# Side-chain swaps in a nanobody against yhjB

The target is the HTH-type transcriptional regulator yhjB.

Target sequence: MLDQVVESWHHPVELHPVMPKPVAGLTVSQERVALLTERQKDVMRMLADGLINKQIAHRLDISVATVKTHIAAAVRRMRAKNRIHAVAMLIRAEGGC

Starting nanobody, numbered sequentially along the chain: EVQLVESGGGVVQPGGSLRLSCAASGFTSSTNYWYWYRQAAGIERELIARIISPSHIYYVDSVKGRFTISRDNSENTMYLQMNSLRAEDTGLYYCAKLEVLVDVIRLTTIWGQGTLVTVSS

The predicted pose of the binder on its target:
């Protein structure tokens, strides 16, 4: 997993004209993770645990296509560059950073 | 120089109990993703428990109800209480932490050396 996330994070975000109101004491990662559904967070935690889509699908008793949909939605809602970046943001948010 | 050091492994009879400890040192910034894995002879290393917080704990089905993972934030130590041990619980037990590298957004797993648990009569 070395360096994969760095390459995807090259977009300088000049377009921050309207940010959601931050909750006092939360980091940006915590605010973005708060946008996820509980199912989306569960899927992201399983990715952090090292499971591949097929294993996640089996554990949740859903299709691989549905797992992919949850991941894509989570990545989009968090405004992450890719799934590795989304997982890193989740880990930081849930690790108290 | 980050390190994880497991302790508490040993030989125990079936039905017995052991408490494993995992002490972390050298971490200047750390996540709360702490893991226990085990590895039996001839088998791939298996995730058996993970704790992020008291409300976000995962156990593999084979240990649910018998094993309890916990953390002591004041001592930067994770524990695994193992009750009702069975012969199939025999193996090398590893603690691990999932971390994001400071300079980049990369995921890495920091592993301990392992502590051996033998369940035999």
């Amino acid at each position: 997993m070395l360096d994969q996330v760095v390459e995807s994070w090259h977009h300088p975000v000049e377009l921050h004209p309207v940010m959601p109101k931050p909750v006092a004491g939360l980091t940006v990662s915590q605010e973005r993770v708060a946008l996820l559904t509980e199912r989306q967070k569960d899927v992201m935690r399983m990715l952090a645990d090292g499971l591949i889509n097929k294993q996640i699908a089996h554990r949740l008793d859903i299709s691989v296509a549905t797992v992919k949909t949850h991941i894509a939605a989570a990545v989009r809602r968090m405004r992450a560059k890719n799934r590795i970046h989304a997982v890193a943001m989740l880990i930081r948010a849930e690790g108290g950073c | 120089e980050v390190q994880l050091v497991e302790s508490g492994g040993g030989v125990v009879q079936p039905g017995g109990s052991l408490r494993l400890s995992c002490a972390a040192s050298g971490f200047t910034s750390s996540t709360n993703y702490w893991y226990w894995y085990r590895q039996a002879a001839g088998i791939e290393r298996e995730l058996i428990a993970r704790i992020i917080s008291p409300s976000h704990i995962y156990y593999v089905d084979s240990v649910k109800g018998r094993f309890t993972i916990s953390r002591d934030n004041s001592e930067n130590t994770m524990y695994l209480q193992m009750n009702s041990l069975r012969a199939e619980d025999t193996g090398l037990y590893y603690c691990a932490k999932l971390e994001v590298l400071v300079d980049v957004i990369r995921l890495t797993t920091i592993w301990g050396q392992g502590t051996l648990v033998t369940v035999s009569s």

All structures and binding changes here are computed predictions, not laboratory measurements.

## Round 1: I52V, L98T and L107G

In this binder, I52V, L98T and L107G together sharply reduce predicted binding. In the starting design, which is the reference until a variant surpasses it, I52 rests against target R45 and E94, L98 against target A48 and I91, and L107 against target A88 and I91. The variant cannot be placed reliably, probably because so much hydrophobic surface is gone.

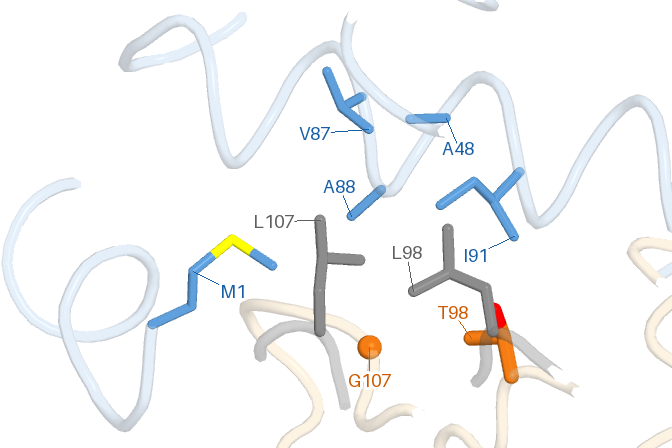
L107G and L98T on the earlier pose near target A48, A88 and I91, with old side chains gray, new ones orange and target residues blue. Only one of the repeated predictions is pictured each time, with dashes for its possible hydrogen bonds; a bond that most other predictions lack is treated as absent in the text.

## Round 2: T31Y

If T31Y is introduced, the predicted verdict for binding is severe impairment. T31, in CDR1, lies against target I91, whereas the tyrosine variant finds no dependable binding mode. The ring may be too bulky for this spot.

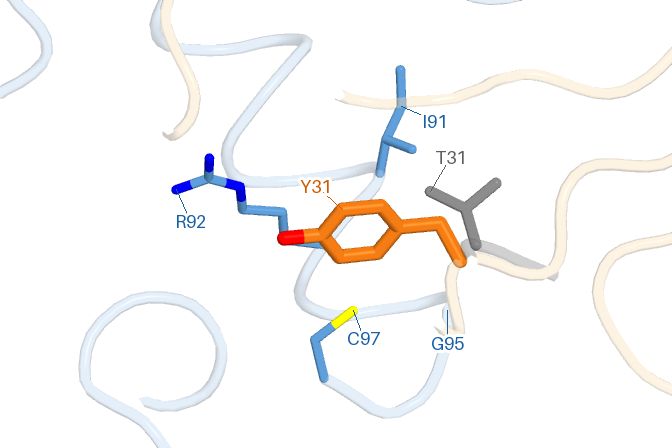
T31Y on the earlier pose near target I91, R92 and G95.

## Round 3: N32F and H56D

As far as modelled binding goes, N32F with H56D is highly detrimental. N32 hydrogen-bonds to the backbone of target G95, and H56, in CDR2, to target R45. Phenylalanine cannot supply the former bond, but the variant's placement is uncertain and neither swap can be blamed alone.

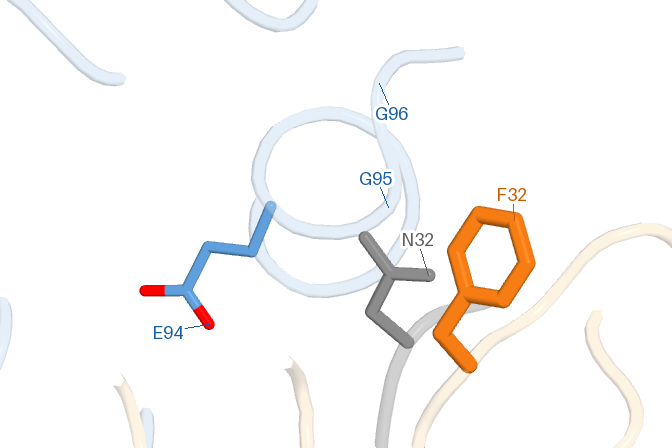
N32F near target E94, G95 and G96.

## Round 4: Y33I, L98T and R106K

The model estimates that Y33I, L98T and R106K diminish binding. In the reference, Y33 and L98 both cover target A48 and I91, Y33 hydrogen-bonds to target E94, and R106 pairs with target D3. The new contacts are unresolved, though losing the tyrosine's ring and hydroxyl plausibly contributes.

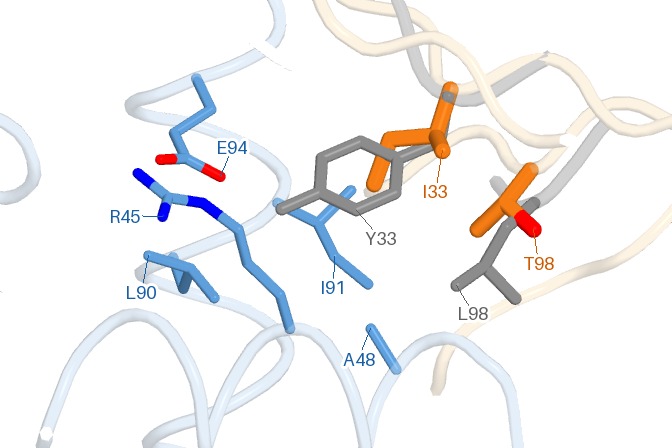
Y33I and L98T on the earlier pose near target A48, I91 and E94.

## Round 5: N32Y, I52L and V104G

Relative to the reference, N32Y, I52L and V104G are predicted to strongly disfavor complex formation. N32 meets target G95, I52 touches target R45 and E94, and V104 reaches target V6. Enlarging the first, reshaping the second and stripping away the third leaves no trustworthy complex to interpret.

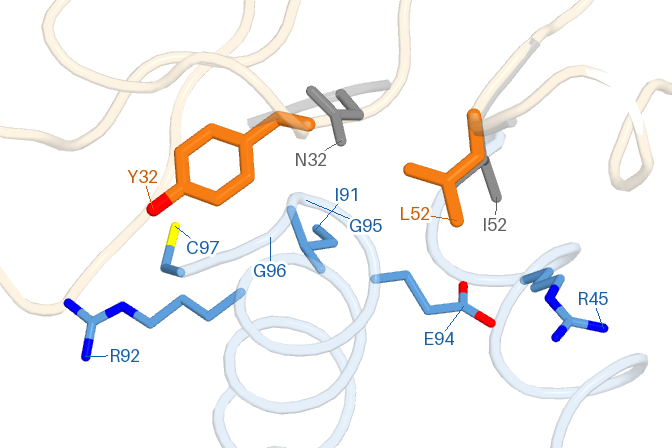
N32Y and I52L on the earlier pose near target R45, E94 and G95.

## Round 6: L98F

On this prediction, L98F would make binding stronger. This CDR3 leucine touches target A48 and I91, while phenylalanine keeps only I91. The binder shifts, bringing I105 onto target M19 and drawing Y33 off target A48 and V100 off target A88. A broad ring may suit this nonpolar patch well enough to outweigh those losses. The variant becomes the reference.

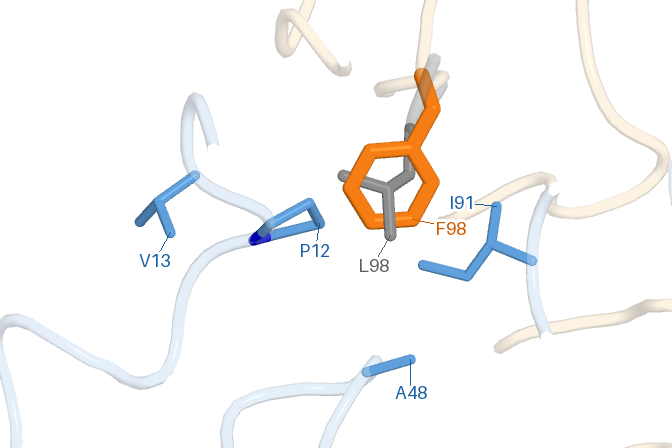
L98F near target A48 and I91, with the old binder laid onto the new pose.

## Round 7: F98V

In this binder, F98V reduces predicted binding. Valine only grazes target I91, although the binder moves so that Y33 regains target A48 and V100 meets target A88 and I91. Those gains evidently do not compensate, which suggests that size matters at position 98.

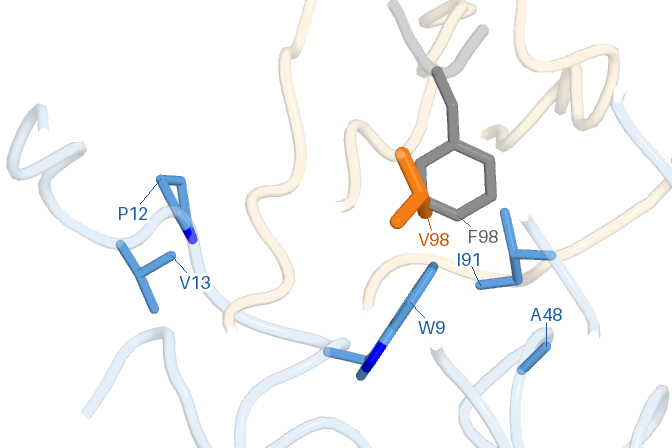
F98V near target W9, A48 and I91.

## Round 8: L101F, D103K and R106G

If L101F, D103K and R106G are introduced, binding is expected to stay about the same. L101 merely brushes target R92, and the other old residues, like all the replacements, lack a lasting contact. That may explain the tolerance, even as a shift separates I105 from target M19. The swaps are not kept.

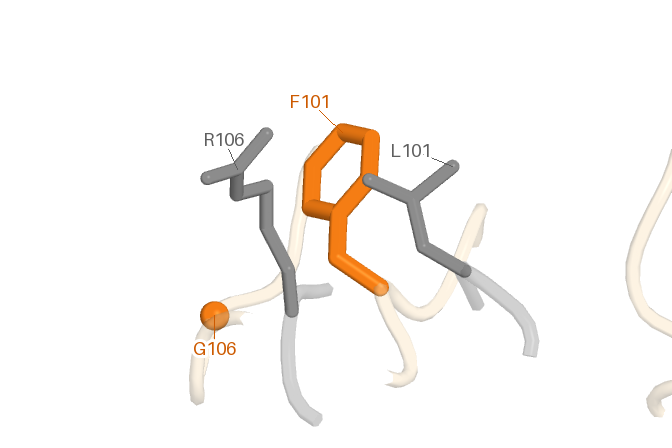
R106G and L101F, with the old binder laid onto the new pose.

## Round 9: Y33V and I105V

For modelled binding, Y33V with I105V is very harmful. Y33 leans on target I91 and hydrogen-bonds to target E94, while I105 touches target M19 and R92. The variant has no reliable placement, perhaps because valine shortens both side chains and cannot make that bond.

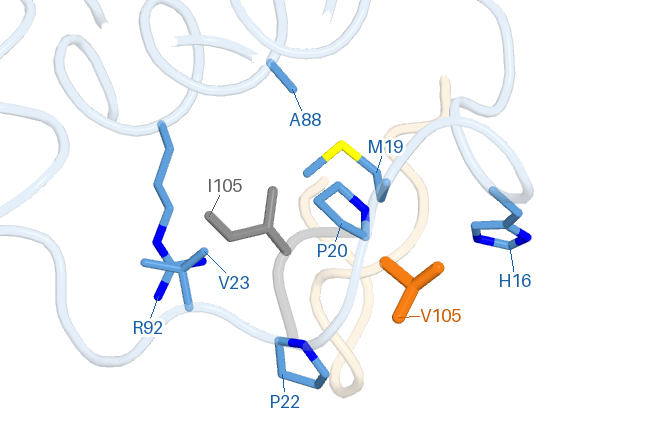
I105V on the earlier pose near target M19 and R92.

## Round 10: I52L and F98L

The model estimates that I52L with F98L greatly diminishes binding. I52 sits against target R45 and F98 against target I91, but their replacements cannot be located with confidence. Reversing the gain of round 6 probably explains some of the loss, and the share due to I52L is unknown.

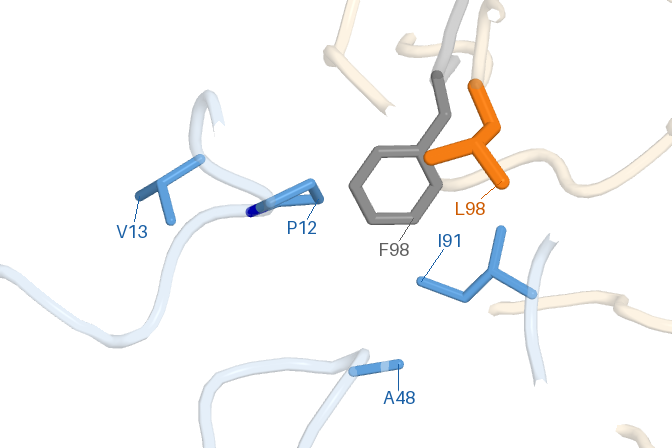
F98L on the earlier pose near target A48 and I91.

## Round 11: Y35R

Relative to the reference, Y35R seems to strongly disfavor the computed complex. Y35 lies against target D49 and hydrogen-bonds both to it and to the backbone of target A48. Arginine might look a natural partner for aspartate, yet no convincing arrangement emerges. The rigid ring and its hydroxyl apparently matter more than complementary charge.

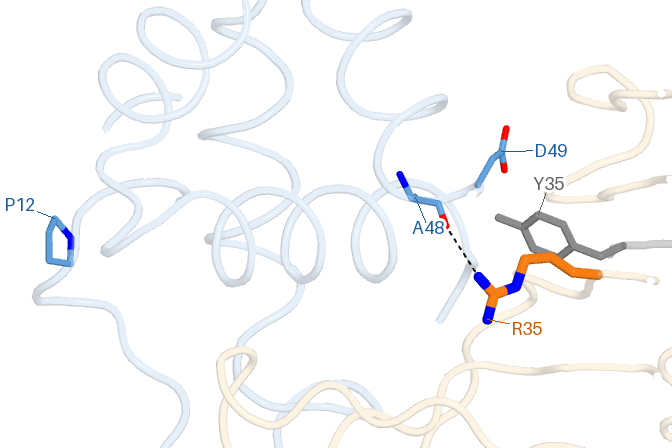
Y35R near target P12, A48 and D49.

## Round 12: R50K, F98L and I105Q

On this prediction, R50K, F98L and I105Q would make binding much weaker. R50 forms a salt bridge with target D49, F98 covers target I91, and I105 meets target M19 and R92. Lysine keeps the charge but lacks arginine's forked tip, and the other swaps reduce nonpolar surface. The resulting complex is too uncertain to show which matters most.

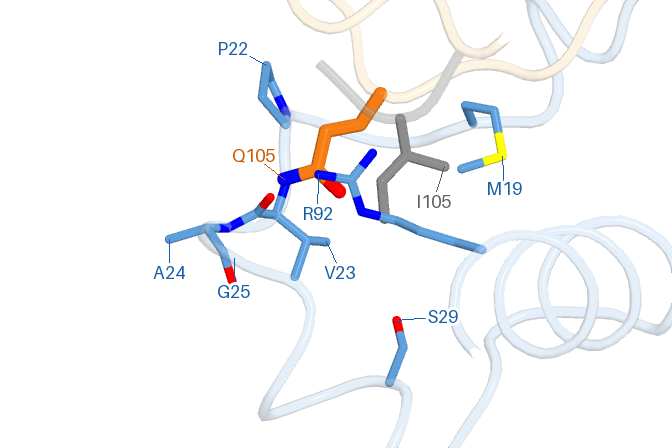
I105Q on the earlier pose near target M19 and R92.

## Round 13: Y33V, R106K and T108I

In this binder, Y33V, R106K and T108I greatly reduce predicted binding, and the new contacts cannot be established. Of the old residues, only Y33 steadily engages the target, at I91 and E94, so its loss is the likeliest cause, though it is not tested alone.

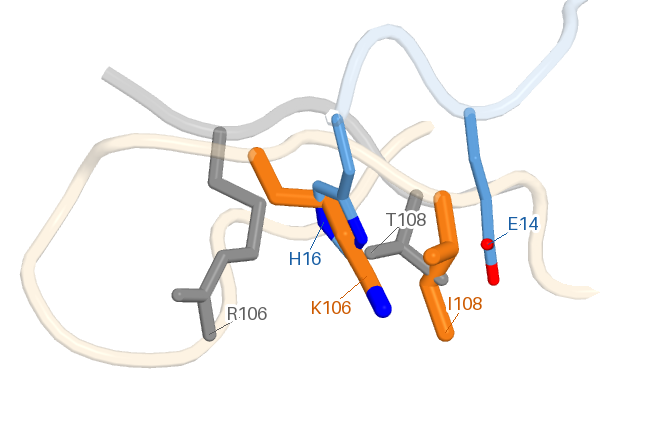
R106K and T108I on the earlier pose near target E14 and H16.

## Round 14: Y58L, R106G and T109W

If Y58L, R106G and T109W are introduced, the predicted verdict is essentially no change. Leucine still touches target R59 but loses the tyrosine's hydrogen bond. The binder shifts, and its Y59 backbone bonds to R59 while its R50 settles against target D49, possibly compensating. Positions 106 and 109, previously disengaged, only skim the target. The reference stands.

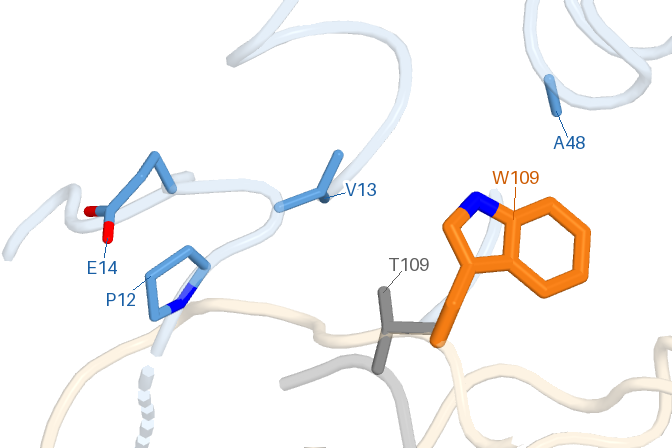
T109W near target P12, V13 and E14.

## Round 15: L101D, D103E and I105L

As far as computed binding goes, combining L101D, D103E and I105L is beneficial. With the binder repositioned, residue 105 exchanges target M19 and R92 for target H85, F98 gains target A48, and L107 leaves target A88. L101's faint contact with target R92 disappears, and neither acidic residue has a steady partner. Repacking may underlie the gain, but no single swap can be credited. All are carried forward.

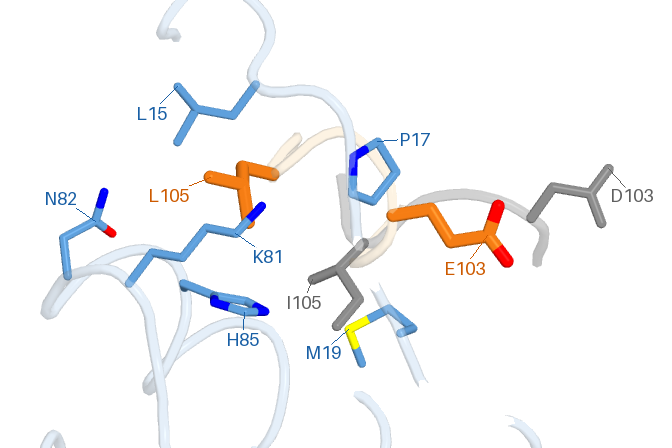
I105L and D103E near target M19 and H85, with the old binder laid onto the new pose.

## Round 16: Y58W, F98W and T109L

The model estimates that Y58W, F98W and T109L boost binding. W98 retains target I91, reaches target W9 and hydrogen-bonds to the backbone of target A48, which a phenylalanine ring cannot do. W58 stays against target R59 without the former hydrogen bond, and position 109 remains disengaged.

Elsewhere, S30 gains a bond to the backbone of target G95, R50 presses against target D49, and L107 moves from target I91 to A88. W98 is a plausible, though unisolated, source of the improvement. The variant becomes the reference.

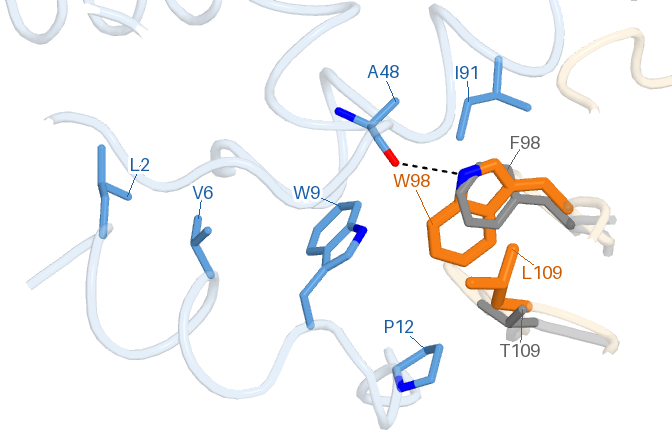
F98W and T109L near target W9, A48 and I91.

## Round 17: W58Y and V104P

Relative to the reference, W58Y with V104P is predicted to favor complex formation. Tyrosine restores the hydrogen bond to target R59. Neither residue at 104 holds a target contact, but proline may stiffen CDR3, and in the shifted complex V100 lies against target R92 and bonds to it through its own backbone. Either swap could help, and both are kept.

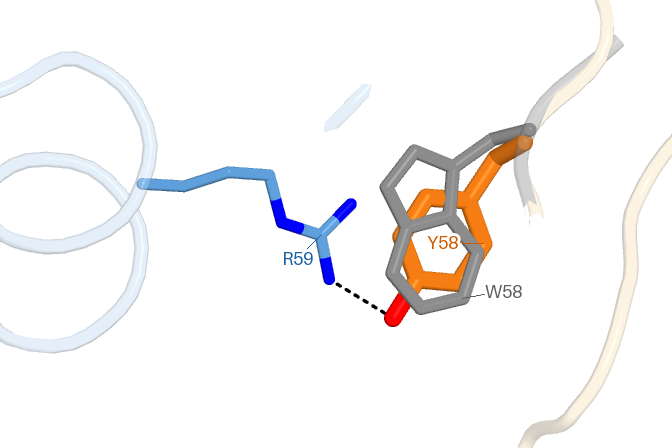
W58Y beside target R59.

## Round 18: I52H, V100K and I110T

On this prediction, I52H, V100K and I110T would make binding far weaker. I52 contacts target R45 and E94, V100 nestles among target A88, I91 and R92, and I110 has no regular partner. Lysine would bring positive charge to a nonpolar patch beside an arginine, a likely penalty that the poorly defined complex cannot confirm.

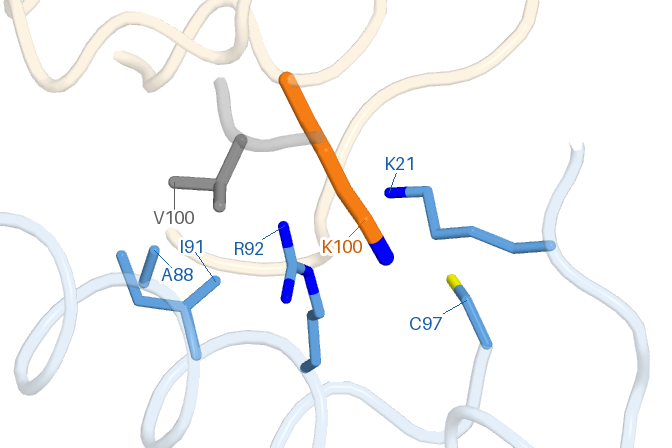
V100K near target A88, I91 and R92.

## Round 19: H56E and W98Q

In this binder, H56E with W98Q sharply reduces predicted binding. E56 replaces histidine's hydrogen bond to target R45 with a salt bridge, but sits close to the like-charged target D42. Q98 preserves the bond to target A48 and the contact with target I91, without the large ring.

Binder L47 and L107 gain target D49 and V87, respectively, but S30 loses its bond to target G95, and V100 loses target A88 and its bond to target R92. Repulsion, reduced aromatic surface or both may be responsible.

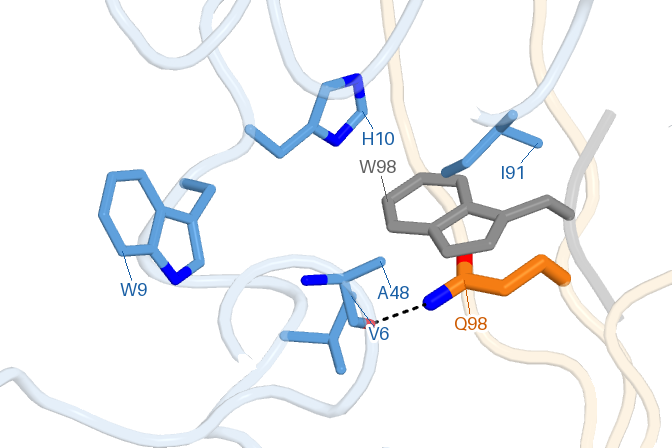
W98Q near target W9, A48 and I91.

## The resulting design: L98W, L101D, D103E, V104P, I105L and T109L

The round 17 variant is the overall best, with a confidently modelled interface and far better predicted binding than the start. All its net changes lie in CDR3.

Final sequence: EVQLVESGGGVVQPGGSLRLSCAASGFTSSTNYWYWYRQAAGIERELIARIISPSHIYYVDSVKGRFTISRDNSENTMYLQMNSLRAEDTGLYYCAKWEVDVEPLRLTLIWGQGTLVTVSS

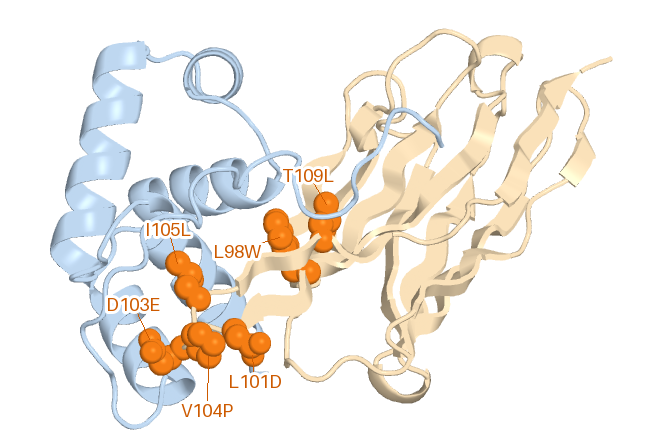
The whole final complex, with the target pale blue, the binder pale orange and side chains that differ from the start as orange spheres.

The predictions favor a binder that covers target A48, A88 and I91 with nonpolar surface and satisfies the polar groups around them. Binder position 98 does best with a large aromatic residue, and tryptophan also offers a bond to the target backbone. Aliphatic V100, V102, L105 and L107 line the target helix from I84 to R92. D101 forms a salt bridge with target R92 in the final complex, although positions 101, 103 and 106 appear tolerant in an earlier reference.

In CDR1 and CDR2, the predictions favor keeping a small T31 against target I91, a polar N32 near the target backbone, Y33 for target E94, Y35 and R50 for target D49, I52 and H56 for target R45, and Y58 for target R59. Apart from T31 and Y35, these preferences rest on combined swaps. The changes to avoid are added bulk at binder positions 31 and 32, loss of the rings at 33, 35 and 98, and new charges within the contact surface, even where an opposite charge lies nearby.